The target is a tail assembly chaperone from Thomasclavelia spiroformis.

Target sequence: MELTINGKVYQFKASIAFMRLANNLVEEKVDNTNLAQKVGLRYLIAGLIDGDVEQLINALDFMNTGFDQRLTRKEIEDFIEDENVDVDGIFEMVLDFLSKANVSKRTYNVLMEQVNREKARRKAMMKA

Starting minibinder sequence: MFSAFIVFLRVLLEQLREKAAKLRQKRKKGEADVSELKSLVKQFKSFKAFASQSSESYRELKKPVKSIRKELDELIKEFEKQ

Predicted structure:
């Protein structure tokens, strides 16, 4: 996955390092390793589905980890704040990428099944 | 109203309920360890801290959180009788 930011091309990968960084988001907040396992990646993806800009920043930052052309969090924030940037398009691109990547596609699919089941439950209740 | 974050939290809360049910079954068989109860109580406290980041998510989960708290309180009392 690639983005051009301020005329520079940055690369992104759903790496194991990305997965570890995402999982640390929750371990930092909930001092409990058993609850925290793979929970942070679900937390990140749920935020992306909801349009949570903080999680978009985290996803881009973590996926750029390990590349020679480095992207700072401030550069990501400035990019997202730019009125000419299609931020909804960036959310869609990141979610599509994570839905296909080996380290995240299972987590994405399980979460989407749960979200779709809840939507269907609420729709059925509204028909009644 | 609807949010993937709330769905995510409901799934975590159901996992805690399943762990509590398994611990209760182990206790009935005489196989339960107090350390498992302490771990489960800690996990529940961590979940509440995590969920409180949003007042909307806490409000959505109020009933199931209360239900699991009651189950844990009963489990604690059962362990104290041993």
């Amino acid at each position: 996955m690639e983005l051009t930011i301020n005329g520079k091309v940055y690369q992104f990968k759903a790496s194991i390092a990305f997965m570890r960084l995402a999982n640390n988001l929750v371990e930092e907040k909930v001092d409990n390793t058993n609850l925290a396992q793979k929970v942070g990646l679900r937390y990140l993806i749920a935020g992306l589905i909801d349009g949570d800009v903080e999680q978009l920043i985290n996803a881009l930052d973590f996926m750029n980890t390990g590349f020679d052309q480095r992207l700072t969090r401030k550069e990501i924030e400035d990019f997202i704040e730019d009125e000419n940037v299609d931020v909804d398009g960036i959310f869609e691109m990141v979610l599509d990428f994570l839905s296909k990547a080996n380290v995240s596609k299972r987590t994405y699919n399980v979460l989407m099944e749960q979200v779709n089941r809840e939507k269907a439950r609420r729709k059925a209740m509204m028909k009644a | 109203m609807f949010s993937a974050f709330i769905v995510f939290l409901r799934v975590l809360l159901e996992q805690l309920r399943e762990k509590a049910a398994k611990l209760r079954q182990k206790r009935k068989k005489g196989e339960a360890d107090v350390s498992e109860l302490k771990s489960l109580v800690k996990q529940f406290k961590s979940f509440k801290a995590f969920a409180s980041q949003s007042s909307e998510s806490y409000r959505e989960l109020k009933k199931p959180v209360k239900s699991i708290r009651k189950e844990l309180d009963e489990l604690i009392k059962e362990f104290e009788k041993q």

All structures and binding changes described here are computed predictions for each variant, not measurements.

What happens when the starting binder receives Gln43Asp and Phe47Leu in its second helix? Gln43 only grazes the target's Asn34 and Leu35, and Phe47 has no consistent partner. The pair is predicted to stabilize the complex greatly and becomes the template, the design on which further mutations are made. Asp43 hydrogen-bonds to the target's loop residue Asn32, which the binder's Lys42 and Ser46 now also engage, while Leu47 brushes the target's Leu35. Anchoring this loop probably outweighs a new approach between the binder's Lys19 and the target's like-charged Lys38, though neither mutation can be credited alone.

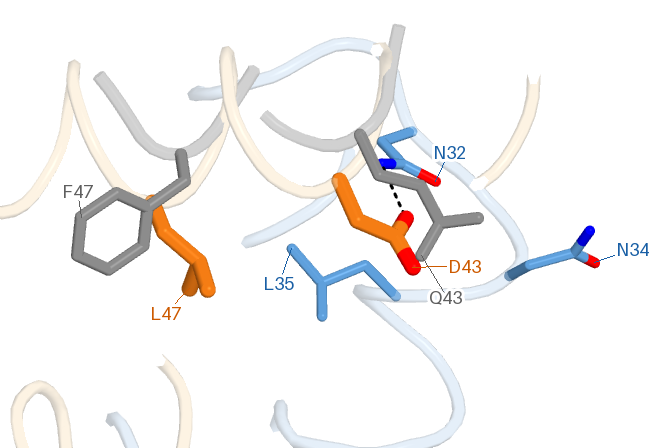
Gln43Asp and Phe47Leu beside the target's Asn32, Asn34 and Leu35, with old side chains in gray, new ones in orange and target residues in blue. Here and below, any dashes link polar atoms that lie close in one sampled model; the description keeps to bonds found in a majority of the models.

How does the template respond to Val11Gln with Phe50Met? Val11, in the first helix, rests against the target's Gln114, while Phe50, in the second, covers the target's Val26, Lys29, Val30 and Tyr43. This variant underperforms badly in silico and is dropped. It cannot be placed reliably on the target, so no new contacts are available to explain the loss or assign it to either mutation.

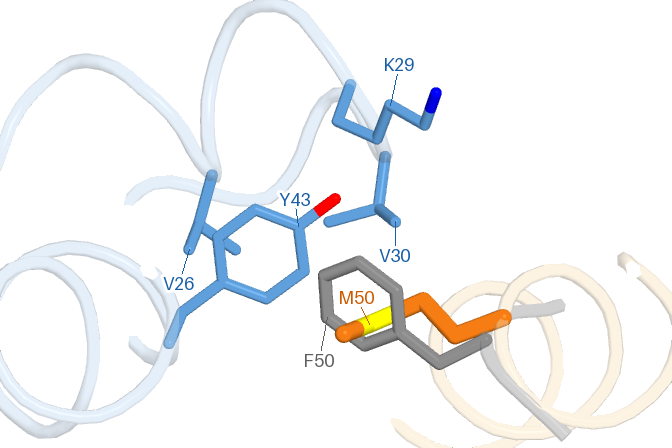
Phe50Met with the target's Val26, Lys29, Val30 and Tyr43.

What do Phe2Tyr and Val7Met do? Phe2, in the binder's N-terminal loop, lies against the target's Val115, Glu118, Lys119 and Arg122, and Val7, in the first helix, meets the target's Gln114, Val115 and Glu118. The mutations are predicted to destabilize the complex, so the template stands. Met7 keeps the same partners, but Tyr2 retains only Glu118, and a salt bridge from the binder's Glu60 to the target's Arg122 disappears. A looser hold on this target helix may be the cause.

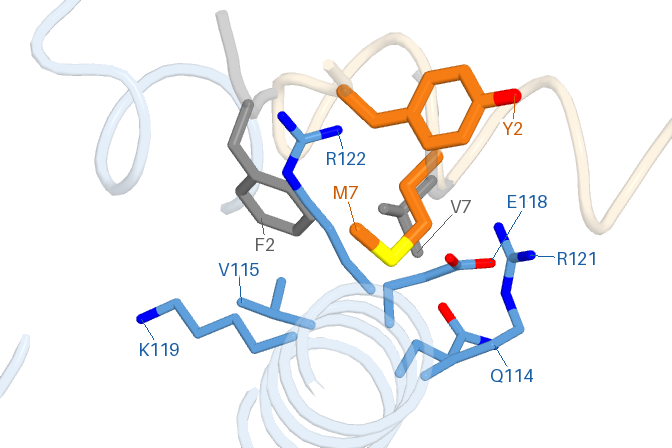
Phe2Tyr and Val7Met near the target's Gln114, Val115, Glu118, Lys119 and Arg122.

What is the effect of Phe50Leu alone? The binder's aromatic ring spans the target's Val26, Lys29, Val30 and Tyr43. The leucine variant outperforms the template in silico and replaces it. Leu50 touches just Val30 and Tyr43, and the binder's Gln53 gains a hydrogen bond to that tyrosine. A smaller hydrophobic side chain probably keeps the useful packing while letting its polar neighbor reach the target.

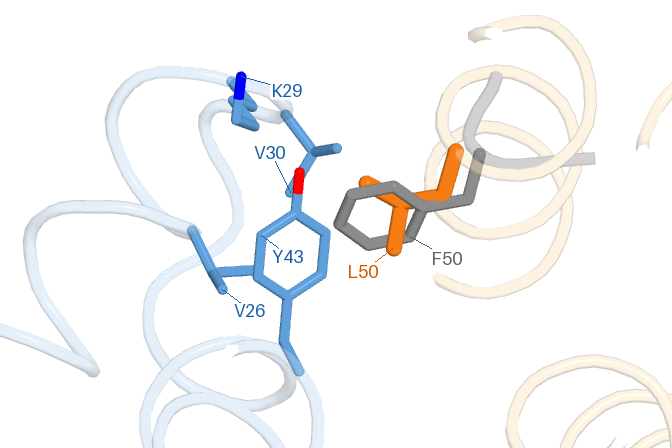
Phe50Leu among the target's Val26, Lys29, Val30 and Tyr43.

Does Ser3Tyr make a difference? Ser3, in the binder's N-terminal loop, hydrogen-bonds to the target's Asp50. The predicted stability of the complex is essentially unchanged, and the template keeps serine. Tyr3 leans against Asp50 without the hydrogen bond, and the binder's Leu50 picks up the target's Lys29. The added packing may roughly repay the lost polar contact.

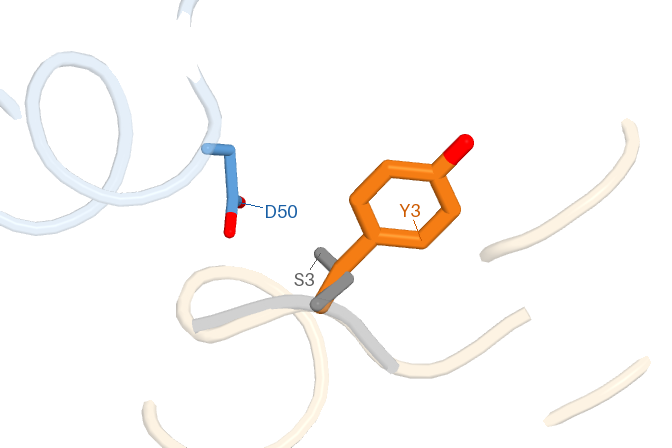
Ser3Tyr next to the target's Asp50.

What follows from Met1Ser and Phe2Val at the binder's N-terminus? Met1 skims the target's Arg122, and Phe2 contacts the target's Val115, Glu118, Lys119 and Arg122. This step is predicted to stabilize the complex, and both mutations enter the template. Ser1 still only skims Arg122, Val2 keeps all its predecessor's partners except Val115, and the binder's Leu50 reaches the target's Lys29. Smaller residues may sit more easily against these long, charged side chains, but the step does not separate the two mutations.

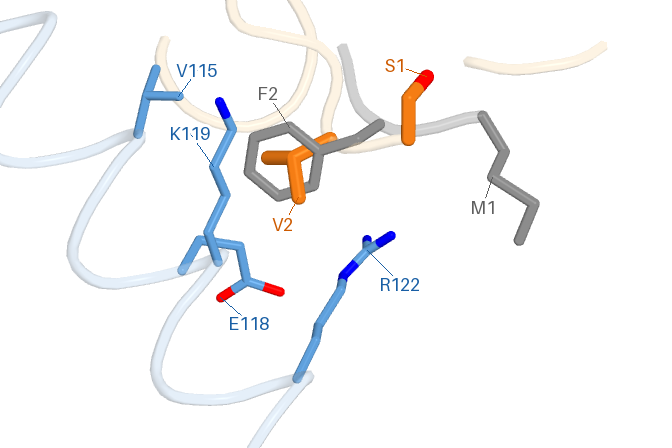
Met1Ser and Phe2Val by the target's Val115, Glu118, Lys119 and Arg122.

How does Phe5Tyr, which adds only a hydroxyl group, affect the first helix's fit? Phe5 lies against the target's Tyr43, and its backbone hydrogen-bonds to the target's Asp50. A large destabilization of the complex is predicted, and the mutation is discarded. Tyr5 keeps those contacts, adds the target's Ala46, Gly47, Asp50 and Asp52, and hydrogen-bonds to Asp52. However, the binder's Asp43 loses its bond to the target's Asn32. Accommodating the hydroxyl may tilt the binder away from that loop, so a richer local fit need not help the whole interface.

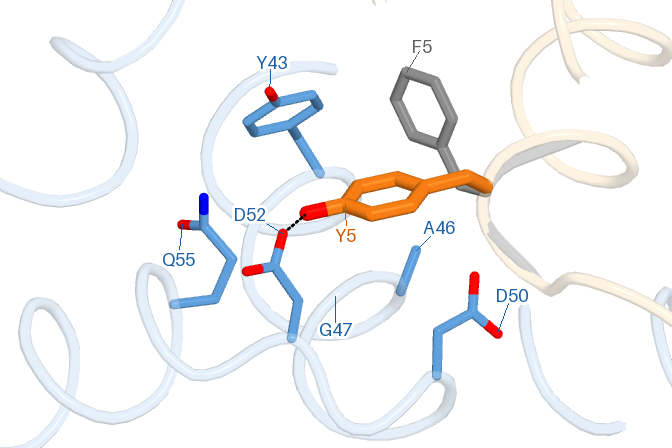
Phe5Tyr with the target's Tyr43, Ala46, Gly47, Asp50 and Asp52.

What comes of combining Phe5Thr and Phe8Asn? Both phenylalanines of the binder's first helix contact the target's Tyr43, and Phe8 also covers the target's Val39 and Arg42. In silico the variant underperforms by a wide margin and is set aside. Thr5 hydrogen-bonds to the target's Asp50 and Asn8 to its Arg42, but neither reaches Tyr43. The binder shifts, bringing its Tyr58 to the target's Asp52 and pulling its Lys42, Asp43 and Ser46 off the target's Asn32. The new hydrogen bonds appear to be poor substitutes for hydrophobic packing.

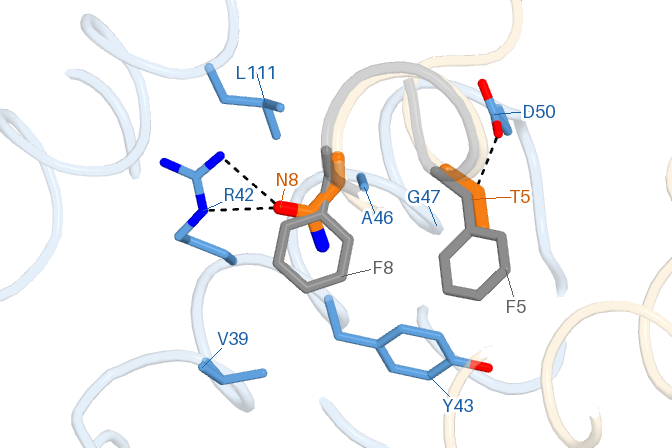
Phe5Thr and Phe8Asn near the target's Val39, Arg42, Tyr43 and Asp50.

How do Ala4Met and Ala49Phe fare? Ala4, in the binder's first helix, sits against the target's Ala46 and Ile49, with a backbone hydrogen bond to its Asp50. Ala49, in the second helix, only grazes the target's Val30. Together the mutations are predicted to destabilize the complex severely, and neither is kept. Met4 extends to the target's Leu111 and Val115, and Phe49 settles against Val30, but the binder's Val2, Val7 and Leu50 lose the target's Lys119, Val115 and Lys29, respectively. The extra bulk may wedge the surfaces apart.

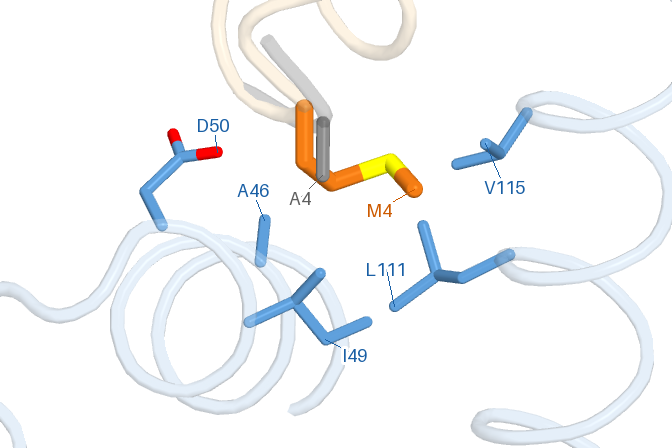
Ala4Met with the target's Ala46, Ile49, Asp50, Leu111 and Val115.

What do Phe5Trp and Leu50Trp bring? Both binder positions touch the target's Tyr43, and Leu50 also meets its Lys29 and Val30. The double mutant heavily underperforms the template in silico and goes no further. Trp5 keeps the old contacts, whereas Trp50 leaves Lys29 and Tyr43 and lies among the target's Val26, Val30, Leu35 and Val39. The binder's Glu60 regains its salt bridge to the target's Arg122, but its Ser46 loses Val30 and its Gln53 no longer hydrogen-bonds to Tyr43. Crowding at position 50 would fit the earlier preference for leucine over phenylalanine, though Trp5 may contribute.

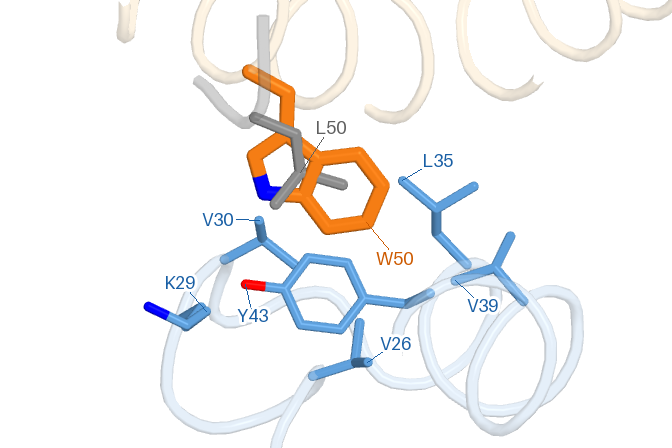
Leu50Trp among the target's Val26, Lys29, Val30, Leu35, Val39 and Tyr43.

What results from Ala4Phe with Ser46Phe? The binder's Ala4 nestles beside the target's Ala46 and Ile49, while its Ser46 touches the target's Val30 and hydrogen-bonds to Asn32. The complex is predicted to be strongly destabilized, leaving the template as it was. Phe4 adds the target's Leu111, Met112 and Val115, and Phe46 trades the hydrogen bond for the target's Val26, Leu35, Ala36 and Val39. Meanwhile the binder's Val2 comes away from the target's Glu118, Lys119 and Arg122. The rings seem to win their contacts by displacing established ones.

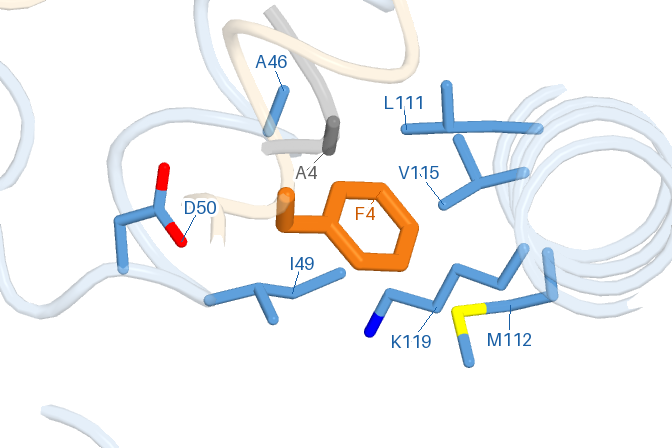
Ala4Phe with the target's Ala46, Ile49, Leu111, Met112 and Val115.

Does Leu47Met alter the picture? Leu47, in the binder's second helix, now rests against the target's Leu35. The variant performs about as well as the template in silico, and leucine stays. Met47 touches the same residue, suggesting that either of these similarly sized hydrophobic side chains can serve.

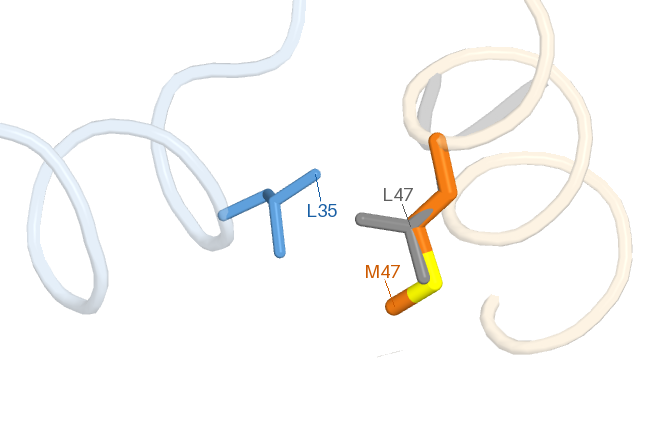
Leu47Met beside the target's Leu35.

How does Val2Ile work alongside Phe5Thr? The binder's Val2 contacts the target's Glu118, Lys119 and Arg122, and its Phe5 leans on the target's Tyr43. The pair is predicted to destabilize the complex and is not adopted. Ile2 keeps valine's partners, while Thr5 gives up Tyr43 and again hydrogen-bonds to the target's Asp50. The binder's Gln53 also loses its bond to Tyr43, and its Leu50 leaves the target's Lys29. Weaker engagement of the tyrosine is the likelier cause, although Ile2 cannot be excluded.

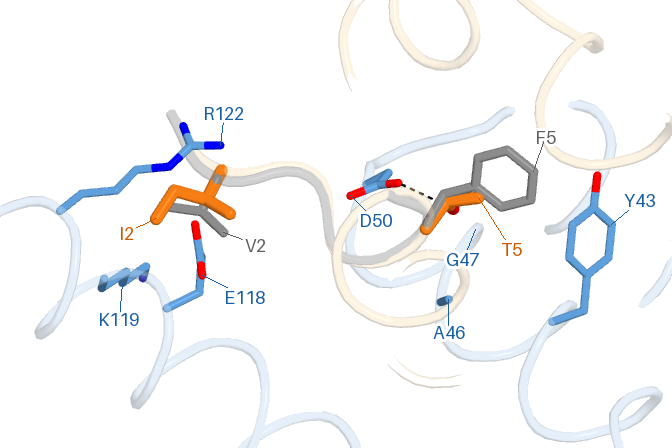
Val2Ile and Phe5Thr near the target's Tyr43, Asp50, Glu118, Lys119 and Arg122.

What happens with Val7Ser and Phe8Val in the binder's first helix? Val7 lies along the target's Gln114, Val115 and Glu118, and Phe8 along its Val39, Arg42 and Tyr43. This step underperforms sharply in silico, so both original residues remain. Ser7 only brushes Gln114 and Val115, and Val8 touches Arg42 and Leu111 but misses Val39 and Tyr43. In the binder's second helix, Leu47, Leu50 and Gln53 each lose an interaction. Removing so much hydrophobic surface probably leaves the center of the interface underfilled.

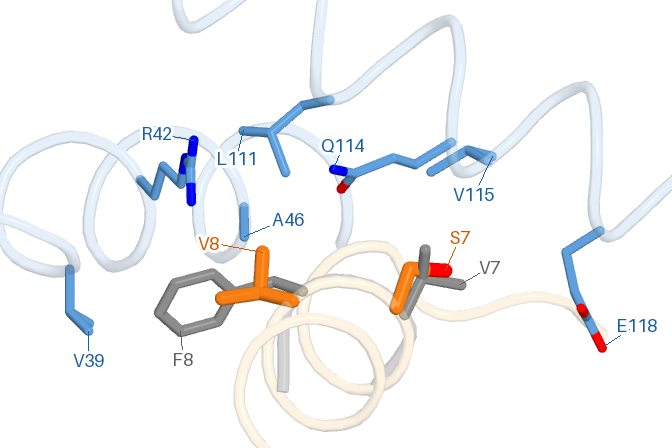
Val7Ser and Phe8Val with the target's Val39, Arg42, Leu111, Gln114, Val115 and Glu118.

And if Ala4Phe is paired with Leu12Arg? In the binder's first helix, Ala4 meets the target's Ala46 and Ile49, and Leu12 meets its Val39. The prediction is a greatly destabilized complex, and the variant is dropped. No dependable binding arrangement emerges, so the reason is conjecture: Phe4 may crowd a tight site, and Arg12 would bring a charge to a hydrophobic contact.

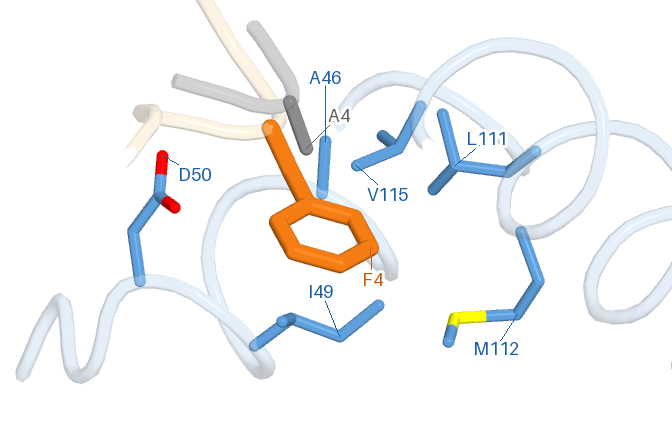
Ala4Phe near the target's Ala46, Ile49, Asp50, Leu111, Met112 and Val115.

What do Ser3Gln and Lys42Ser change? The binder's Ser3 hydrogen-bonds to the target's Asp50, and its Lys42, in the second helix, lies against the target's Asn32. The variant falls far short of the template in silico and is not retained. Gln3 touches Asp50 without a hydrogen bond, and Ser42 finds no lasting partner. The binder's Ser46 also loses its bond to Asn32, and its Leu47 leaves the target's Leu35. Since Ser3Tyr gave up the Asp50 bond at no evident cost, release of the target's loop is the more plausible cause.

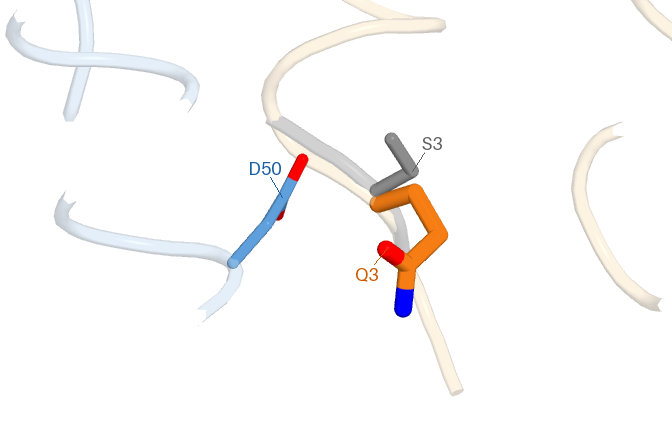
Ser3Gln beside the target's Asp50.

What is the effect of Ser1Glu with Glu60Trp? The binder's Ser1 and Glu60, the latter in its third helix, both make only glancing contact with the target's Arg122. These mutations are predicted to destabilize the complex substantially, and the template is unchanged. Glu1 gains a backbone hydrogen bond with Arg122, while Trp60 has no stable contact. Farther off, the binder's Lys42 moves from the target's Asn32 to Thr33, and its Asp43 loses the bond to Asn32. That may matter, but the local contacts do not explain so large a loss.

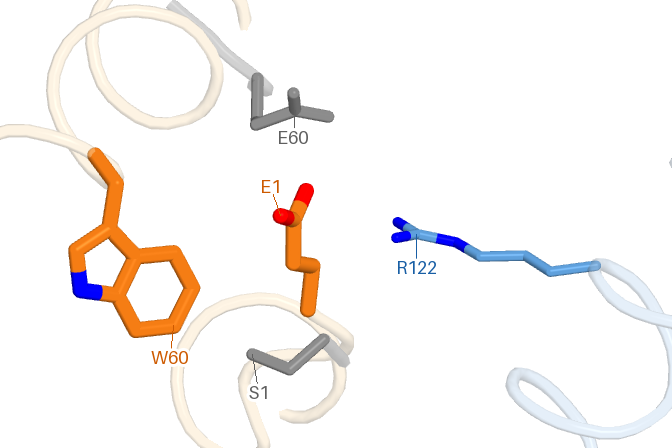
Ser1Glu and Glu60Trp by the target's Arg122.

How does the second helix respond to Lys42Ser with Ser46Ile? Both binder residues engage the target's Asn32, Ser46 through a hydrogen bond, and Ser46 also touches the target's Val30. In silico the pair underperforms severely and is discarded. Ser42 moves to Val30, Ile46 merely skims the target's Val26, Thr33 and Ala36, and the binder's Asp43 loses its hydrogen bond to Asn32 as well. Light hydrophobic contacts apparently cannot replace the polar network around that asparagine.

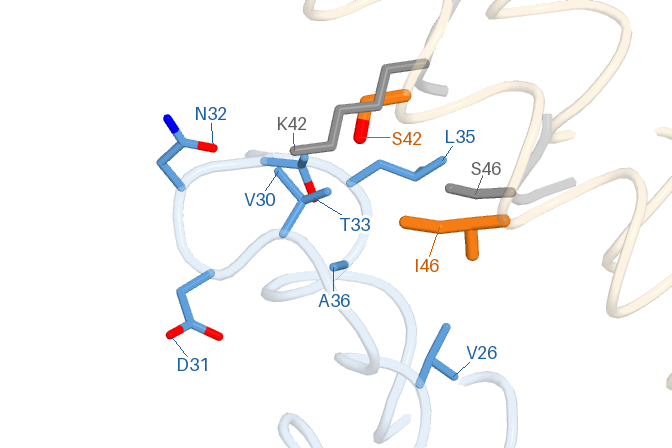
Lys42Ser and Ser46Ile near the target's Val26, Val30, Asn32, Thr33 and Ala36.

What follows from Phe5Met and Lys42Glu? The binder's Phe5 rests on the target's Tyr43 and its Lys42 on the target's Asn32. The predicted stability of the complex hardly moves, and the template is retained. Met5 keeps Tyr43 and the backbone bond to the target's Asp50 while adding its Ala46, and Glu42 makes a backbone hydrogen bond with Asn32. Position 5 may therefore not need a ring, nor position 42 a positive charge, although opposing effects could be canceling.

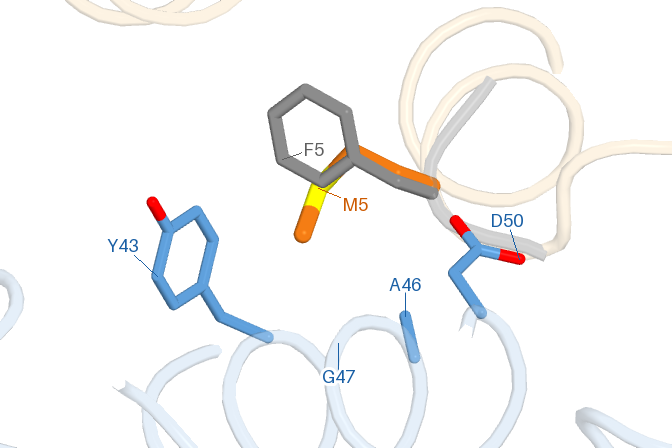
Phe5Met with the target's Tyr43, Ala46, Gly47 and Asp50.

The best design overall is thus the template carrying Met1Ser, Phe2Val, Gln43Asp, Phe47Leu and Phe50Leu. It far outperforms the starting binder in silico, and its interface is predicted with confidence.

Final sequence: SVSAFIVFLRVLLEQLREKAAKLRQKRKKGEADVSELKSLVKDFKSLKALASQSSESYRELKKPVKSIRKELDELIKEFEKQ

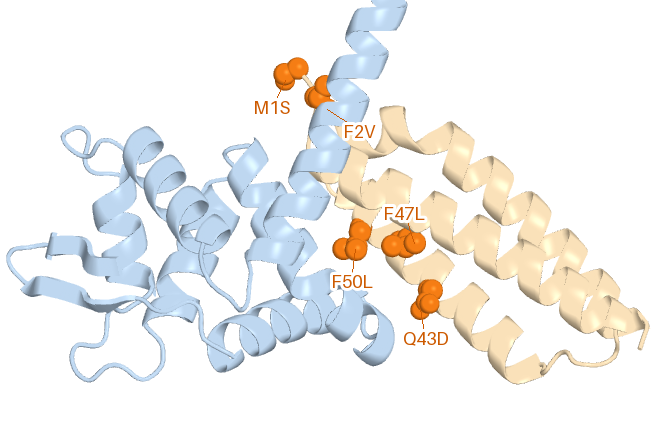
The whole final complex, with the target in pale blue, the binder in pale orange and the side chains that differ from the start as orange spheres.

The predictions favor a binder whose first helix lays a closely fitted hydrophobic face on the target. That means small Ala4 against the target's Ala46 and Ile49, phenylalanine or perhaps methionine at position 5 against its Tyr43, and Phe8 across its Val39, Arg42 and Tyr43. The binder's Val7, Val11 and Leu12 complete this face, and the backbone at positions 4 and 5 hydrogen-bonds to the target's Asp50. At the N-terminus, Ser1 with compact Val2 is preferred beside the target's Glu118, Lys119 and Arg122.

On the second helix, the predictions favor polar residues around the target's Asn32: Asp43 and Ser46 for hydrogen bonds, and lysine or possibly glutamate at position 42. Medium-sized hydrophobic residues suit the rest, with leucine or methionine at position 47 against the target's Leu35, and Leu50 against its Val30 and Tyr43, where the binder's Gln53 adds a hydrogen bond.

The clearest single mutation to avoid is Phe5Tyr. Evidence from paired mutations also argues against bulk at binder positions 4, 46 and 50, threonine at 5, smaller replacements for Val7 and Phe8, and serine at 42. Above all, the predictions favor keeping hold of the target's Tyr43 and Asn32 together over gaining new contacts at their expense.